# A nanobody at the edge of a hotdog fold thioesterase

The site on this hotdog fold thioesterase from Saprospiraceae posed a problem of mixed chemistry. Valine and isoleucine side chains lay on its strands among charged neighbors, and an adjoining loop carried a leucine between polar residues. A binder had to cover nonpolar surface while accommodating groups that are costly to strip of water.

Target sequence: MKISQQVFEKMYRKDGFSQWLGIEAVEVNDGQCILKMTVRAEMLNGFDVAHGGIVYSLCDSAFAFACNSYNDLSVSVETSVTHCKAIKENDVLIAEAKLITHSKKIGTYQVIAKNQLDEIVAVFKGICYKTGKLFIE

Starting nanobody: QVQLVESGGGLVQAGGSLRLSCAASGSGTNFNVSGWYRQAPGKERELVAAIRLDFGIIYYADSVKGRFTISRDNAKNTVYLQMNSLKPEDTAVYYCAAKRRLEDDFYWGQGTQVTVSS

Predicted complex (target, then binder):
Amino acid sequence: MKISQQVFEKMYRKDGFSQWLGIEAVEVNDGQCILKMTVRAEMLNGFDVAHGGIVYSLCDSAFAFACNSYNDLSVSVETSVTHCKAIKENDVLIAEAKLITHSKKIGTYQVIAKNQLDEIVAVFKGICYKTGKLFIE
Amino acid sequence: QVQLVESGGGLVQAGGSLRLSCAASGSGTNFNVSGWYRQAPGKERELVAAIRLDFGIIYYADSVKGRFTISRDNAKNTVYLQMNSLKPEDTAVYYCAAKRRLEDDFYWGQGTQVTVSS
């Protein structure tokens, strides 16, 4: 089992929030993570579209798994999201996080979230601080 | 130059089954997204089911979950919709739709009529 997969499993096992979202991993590799989830009725706002926090949280989880995939314990510094299309109940969301660039201490990641029709619903940027400590010792 | 041709529609009694097929022909039939829409008289066209080639992503509308199954045969460039436990409210023209990677627009079939009698 690759170190990226071992870190993912350790992180996910006690990640009650990602589990509540119904997140499933599609692919986990060095500096990359693809997650999917299905939008449930309880995730909708009062206008019958998904709360903006839902896709943000999916992207944030993908970012967290991707930035820790190198076994360098990393923490979030800054995130931002642009909402591109409305998300409806039962939509199947797929988010892919990828490393864009990094230095000794800073990693910059992009996450693209798409729906079941392969339409971009959100674009997310995350910046992590790499602590230099091992995630798995 | 891509053509999508639906078949398998017809008249069926409530509780019955039909299998729709959507065959793709022409150059460039490497679709990433395939799906079925339906439109009943006086209603807006609605997405019924979709399947993405990548990652095996499948979508169903609430009204058909558990009754309809979408599948794809890549060797035949054909997408299927197995419709079980049909209800009169499933009566509509069913359209096949497909989209290639990096394209924004869908290709559409001409539609096939499905009529479910009570």

All structures and binding outcomes described here came from computation, not measurement. Numbering runs sequentially along each chain, without an antibody scheme. Mutations were always in the binder, and each variant was compared with the parent sequence, the best design up to that point.

## The target loop and its surroundings

The first variant combined N32H, Y59T and K99W. In the binder, N32 had hydrogen-bonded to target D118, Y59 had rested against target N90, D91 and Q116, and K99 had hydrogen-bonded to the backbone of target L117. The mutations rendered the binder far less potent in the prediction. No reliable pose emerged, and with three contacts disturbed together, none could be singled out.

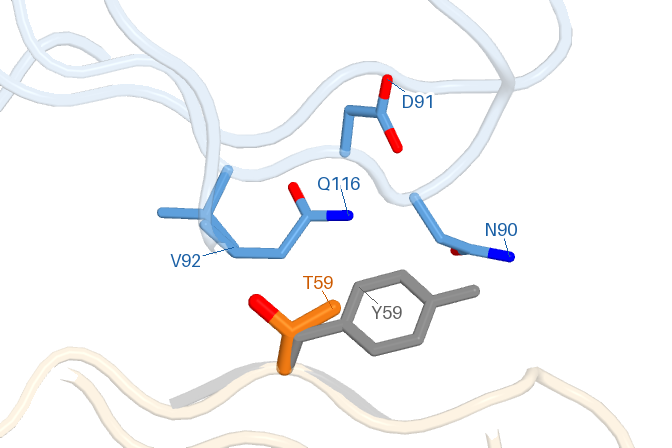
Y59T overlaid on the parent's pose near target N90, D91, V92 and Q116, with the old side chain gray, the new one orange and target residues blue. The close-ups each come from a single predicted structure, whose polar contacts are dashed; the text goes by what most predictions agree on, which may be fewer bonds.

N32G was next paired with A50F, in CDR2, where alanine had only grazed target Q116 and L117. The computed verdict was greatly reduced binding. The binder could not be placed with confidence. Glycine gave up the hydrogen bond to target D118, and phenylalanine may have been too bulky beside the loop.

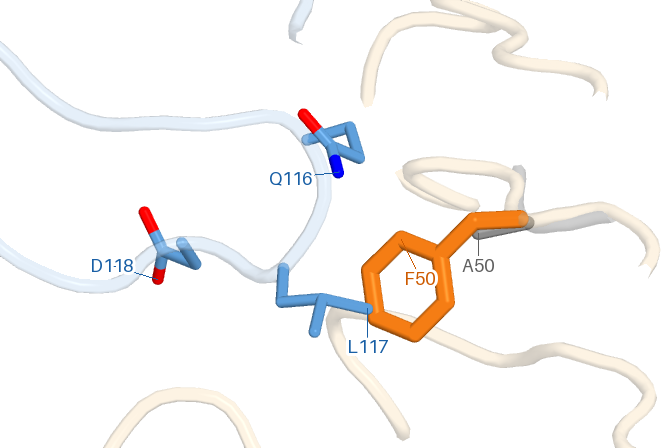
A50F overlaid on the parent's pose beside target Q116, L117 and D118.

A50F was also tried with F106Y, which altered a CDR3 ring lying against target L117. Once these were made, the binder was expected to grip far more loosely than the parent sequence. Again the pose was uncertain. The shared A50F suggested crowding, although it was never tested alone.

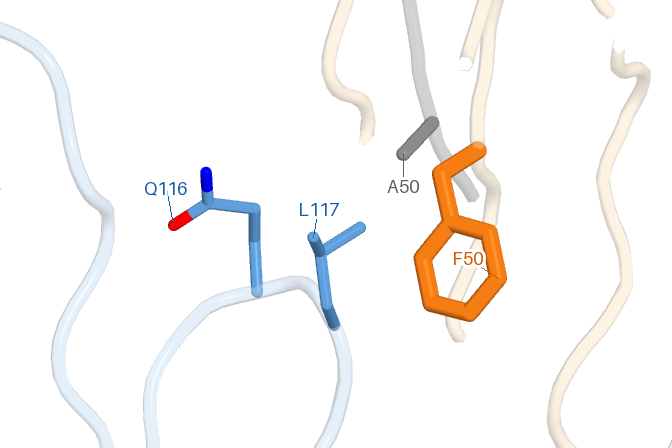
A50F near target Q116 and L117.

R52L came with L102G. Binder R52 had formed a salt bridge with target D118, hydrogen-bonded to the backbone of N115, and leaned on Q116 and D118, while binder L102 had made no lasting contact. The pair raised predicted affinity and became the parent sequence. L52 kept the packing on target Q116 and D118 without either polar bond, and G102 stayed clear. Exposed salt bridges often barely repay their desolvation, which may explain why this one was dispensable, though glycine could also have reshaped CDR3.

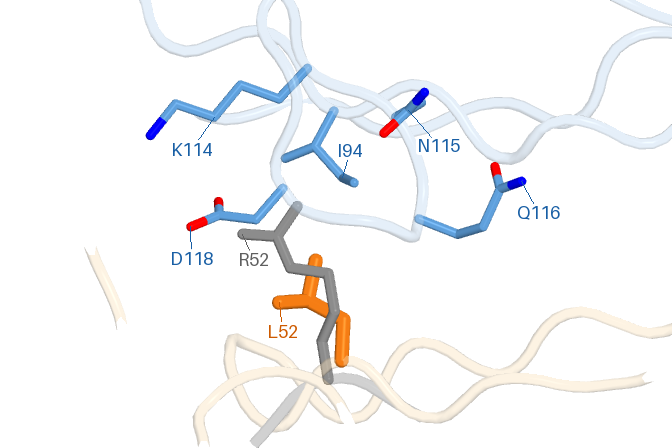
R52L among target I94, K114, N115, Q116 and D118.

## CDR2 across the strands

N32A and F55Y changed the asparagine bonded to target D118 and the ring covering target V26 and I34. Under these mutations the modelled interface became stronger, and both were carried forward. A32 only brushed D118, while Y55 kept the ring's contacts and added a hydrogen bond to target E27. Binder L52 gained target I94, binder I57 exchanged target V92 for V26 and K36, and binder D54 no longer sat near the like-charged D118. The benefit plausibly came from this broader resettling.

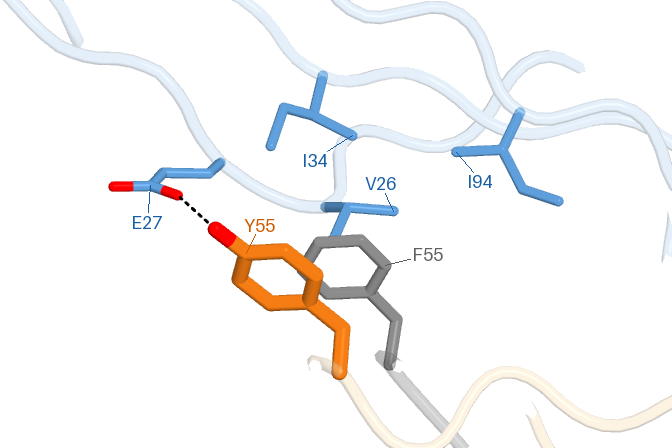
F55Y near target V26, E27, I34 and I94.

Y55R and I57T then replaced that tyrosine and the isoleucine lying on target V26, K36 and I94. With them, the binder was predicted to rank far below the parent sequence. R55 formed a salt bridge with target E27 and still touched V26 but lost I34, while T57 retained only I94. The charge pair apparently could not make up for thinner nonpolar coverage.

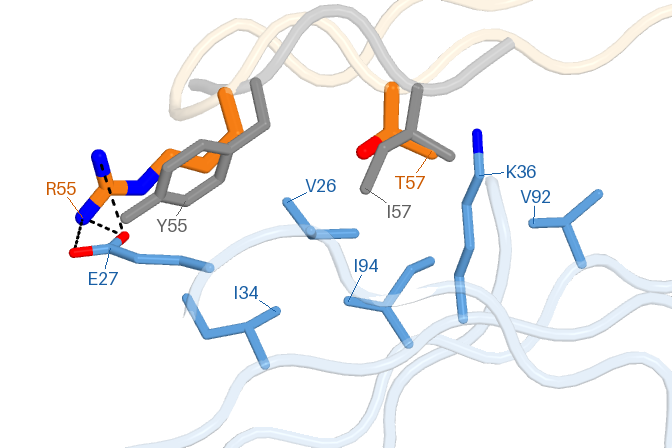
Y55R and I57T facing target V26, E27, I34, K36, V92 and I94.

I57L altered the same isoleucine, while K99I replaced the lysine bonded to the target L117 backbone. They rendered the binder much less potent in the calculation, with no dependable pose. Isoleucine's side chain could not supply the hydrogen bond, and leucine's different branching may have fitted the strands poorly.

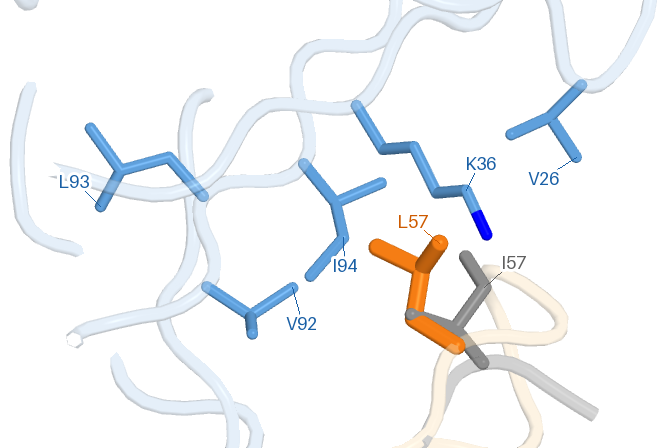
I57L overlaid on the parent's pose near target V26, K36, V92 and I94.

Y55F removed the hydroxyl bonded to target E27, and Y59R replaced a ring now resting on target N90, V92 and Q116. The predicted verdict was sharply reduced binding, and the pose was unresolved. Since phenylalanine had served at position 55 in the starting design, the flexible, charged R59 was the likelier cause.

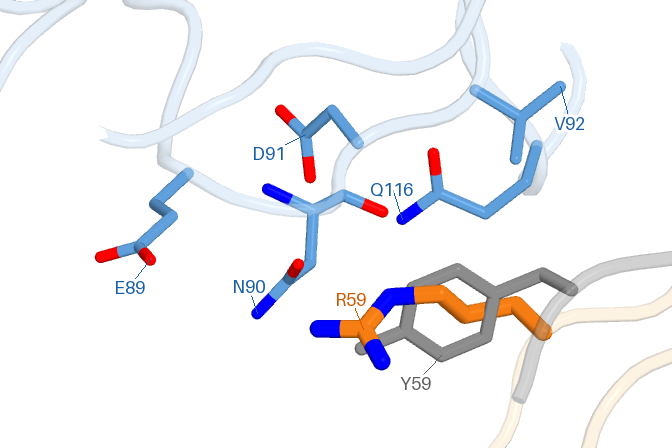
Y59R near target E89, N90, D91, V92 and Q116.

Y59T shortened that same residue, accompanied by I58V at a position that had only skimmed target V92. Once both were made, the modelled grip was much looser than that of the parent sequence. V58 made no stable contact, and T59 kept target V92 and Q116 but lost N90. The hydrogen bond from the binder's Y60 backbone to N90 also disappeared, and binder Y55 shifted from target V26 and E27 toward I94. The large ring at 59 may have braced this edge.

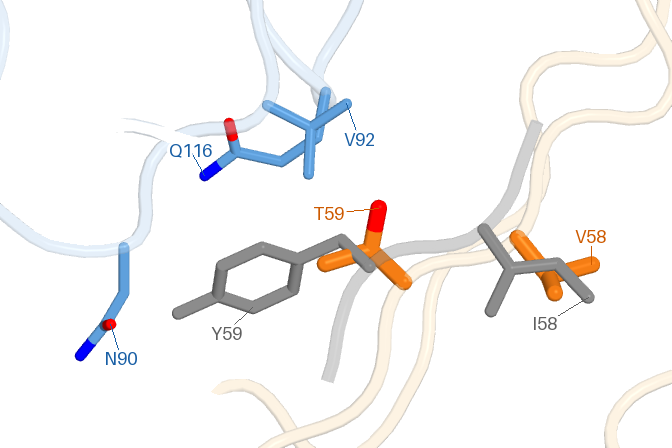
Y59T and I58V beside target N90, V92 and Q116.

## The strand face and CDR3

I57W and K99R enlarged the residue on target V26, K36 and I94 and the one bonded to the L117 backbone. Their computed effect was to lower affinity steeply, leaving no trustworthy pose. Arginine preserved the charge, so tryptophan's bulk was a natural suspect, but the geometry of lysine may also have mattered.

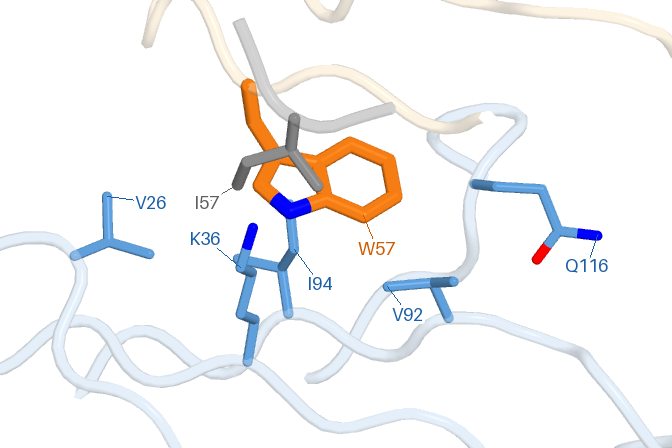
I57W near target V26, K36, V92, I94 and Q116.

Y55E and F106H replaced two aromatic residues, one contacting target V26, I34 and E27, the other L117. Under these mutations the predicted interface became far weaker. E55 formed a salt bridge with target K114 in place of its former contacts, H106 lost L117, and the binder's Y60 backbone released target N90. Polar groups seemed poor substitutes for rings on these hydrophobic patches.

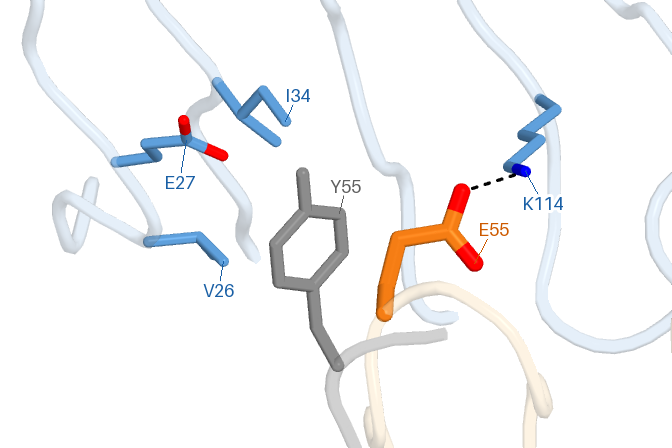
Y55E near target V26, E27, I34 and K114.

Another variant combined I57V, I58T and D104K. Binder I57 had covered target V26, K36 and I94, I58 had grazed target V92, and D104 had lacked a persistent contact. The variant was predicted to rank above the parent sequence and replaced it. V57 kept K36 and I94, T58 still grazed V92, and K104 remained free. Binder Y55 gave up target V26 and E27 and gained I94. Valine may have let CDR2 seat differently while preserving a nonpolar, beta-branched shape, but the contacts did not clearly explain the gain.

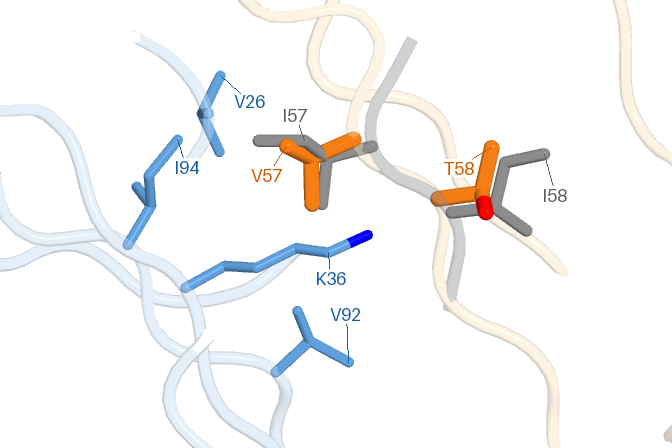
I57V and I58T near target V26, K36, V92 and I94.

## The loop and its flanking strands

V33N, L52N and Y59H made three contacts more polar. Binder V33 had touched target L117 and D118; L52 had touched I94, Q116 and D118; and Y59 had touched N90, V92 and Q116. The mutations rendered the binder far less potent by prediction. N33 and H59 gained hydrogen bonds to the backbones of target Q116 and N90 respectively, but N52 retained only I94, and binder Y55 moved from I94 back to V26. The new bonds probably did not repay the lost packing and the burial of polar groups.

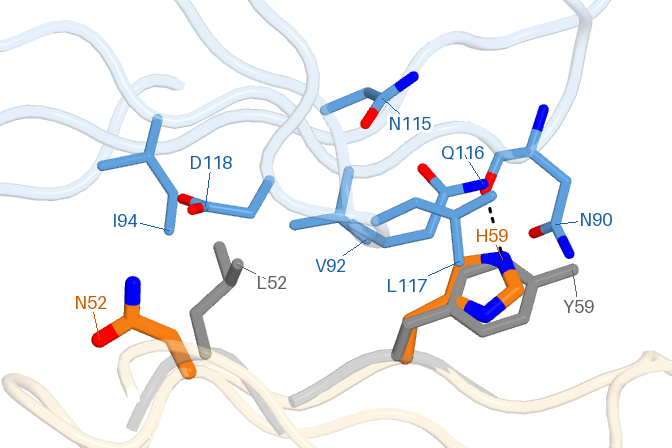
Y59H and L52N near target N90, V92, I94, Q116 and D118.

K99T and F106L changed the two CDR3 residues holding target L117, one by its backbone and one by packing. The modelled verdict was reduced binding. Neither replacement kept a consistent contact, probably because both were too short to reach the loop.

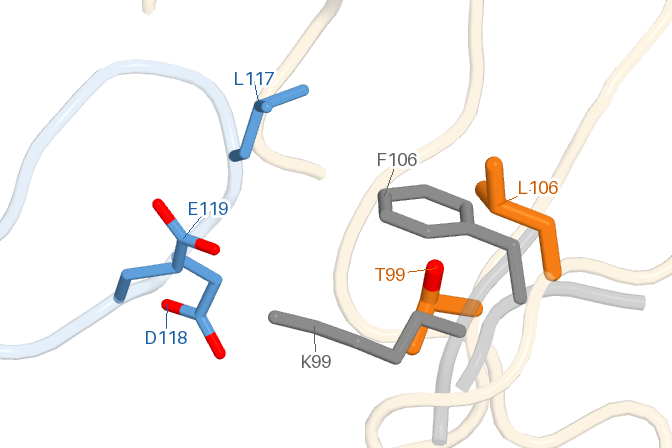
K99T and F106L beside target L117, D118 and E119.

Y59I and K99E replaced the ring on target N90, V92 and Q116 and the lysine bonded to L117. Once they were made, the binder was expected to hold far more loosely than the parent sequence. No convincing pose was found. Beyond the loss of the ring, glutamate could not donate lysine's hydrogen bond and may have been repelled by target D118 and E119.

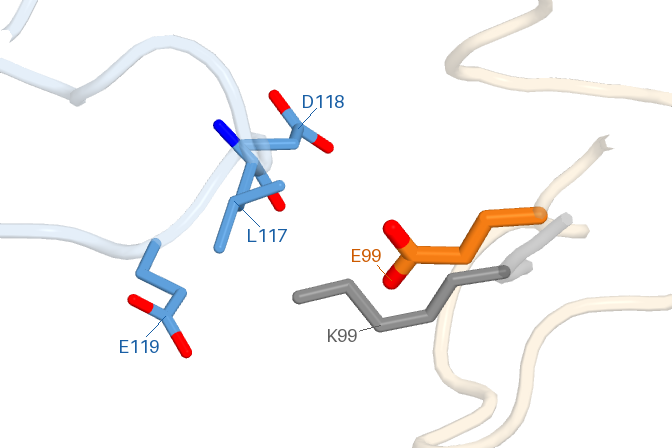
K99E near target L117, D118 and E119.

A32G removed a methyl group that now rested on target D118, and V57L lengthened the residue on target K36 and I94. Together they lowered computed affinity greatly. G32 scarcely reached D118, and although L57 kept both partners, binder Y59, Y60 and K65 all lost target N90. Leucine may have levered that edge away, or glycine may have loosened CDR1.

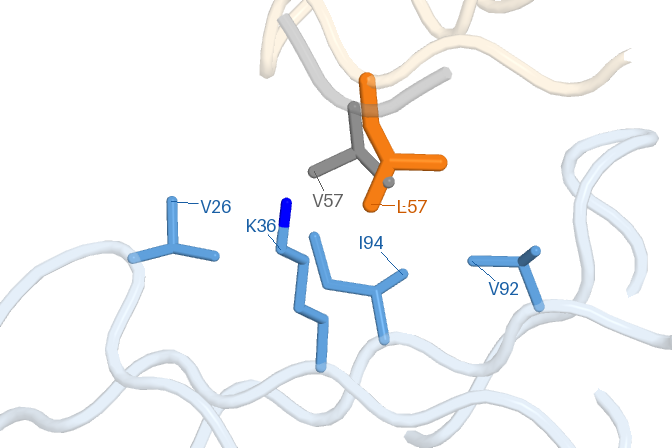
V57L near target V26, K36, V92 and I94.

## What the site favored

The best design carried N32A, R52L, F55Y, I57V, I58T, L102G and D104K. It was predicted to bind far better than the start, with a confidently modelled interface.

Its sequence: QVQLVESGGGLVQAGGSLRLSCAASGSGTNFAVSGWYRQAPGKERELVAAILLDYGVTYYADSVKGRFTISRDNAKNTVYLQMNSLKPEDTAVYYCAAKRRGEKDFYWGQGTQVTVSS

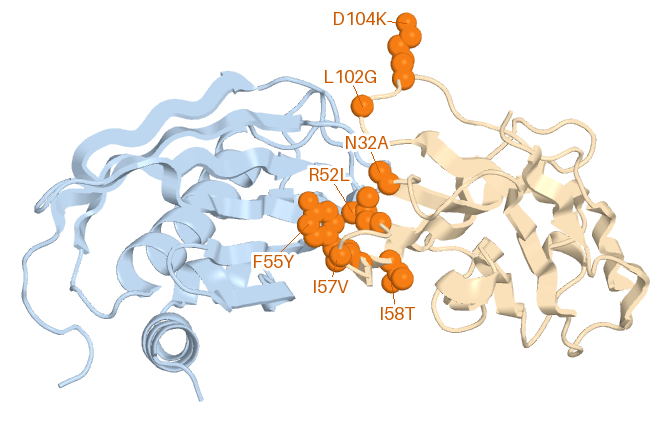
The final complex, with the target pale blue, the binder pale orange and side chains that differ from the start as orange spheres.

Because mutations always came in groups, preferences at single positions remained inferences. At the target loop, the predictions favored enclosing L117 with binder V33, L47 and F106 while K99 bonded to its backbone. They favored nonpolar packing against target D118, from alanine at binder position 32 and leucine at 52.

On the strands, they favored tyrosine at binder position 55, which finally covered target I34 and I94 and hydrogen-bonded to E96, and a compact, beta-branched hydrophobic residue at 57. Binder Y59 spanned target N90, V92 and Q116, with K65 and the Y60 backbone securing N90.

The predictions disfavored variants with bulk at binder position 50, glycine at 32, charge at 55, leucine, tryptophan or threonine at 57, or any tested replacement of Y59, K99 or F106. New salt bridges and hydrogen bonds did not rescue variants that surrendered close nonpolar packing.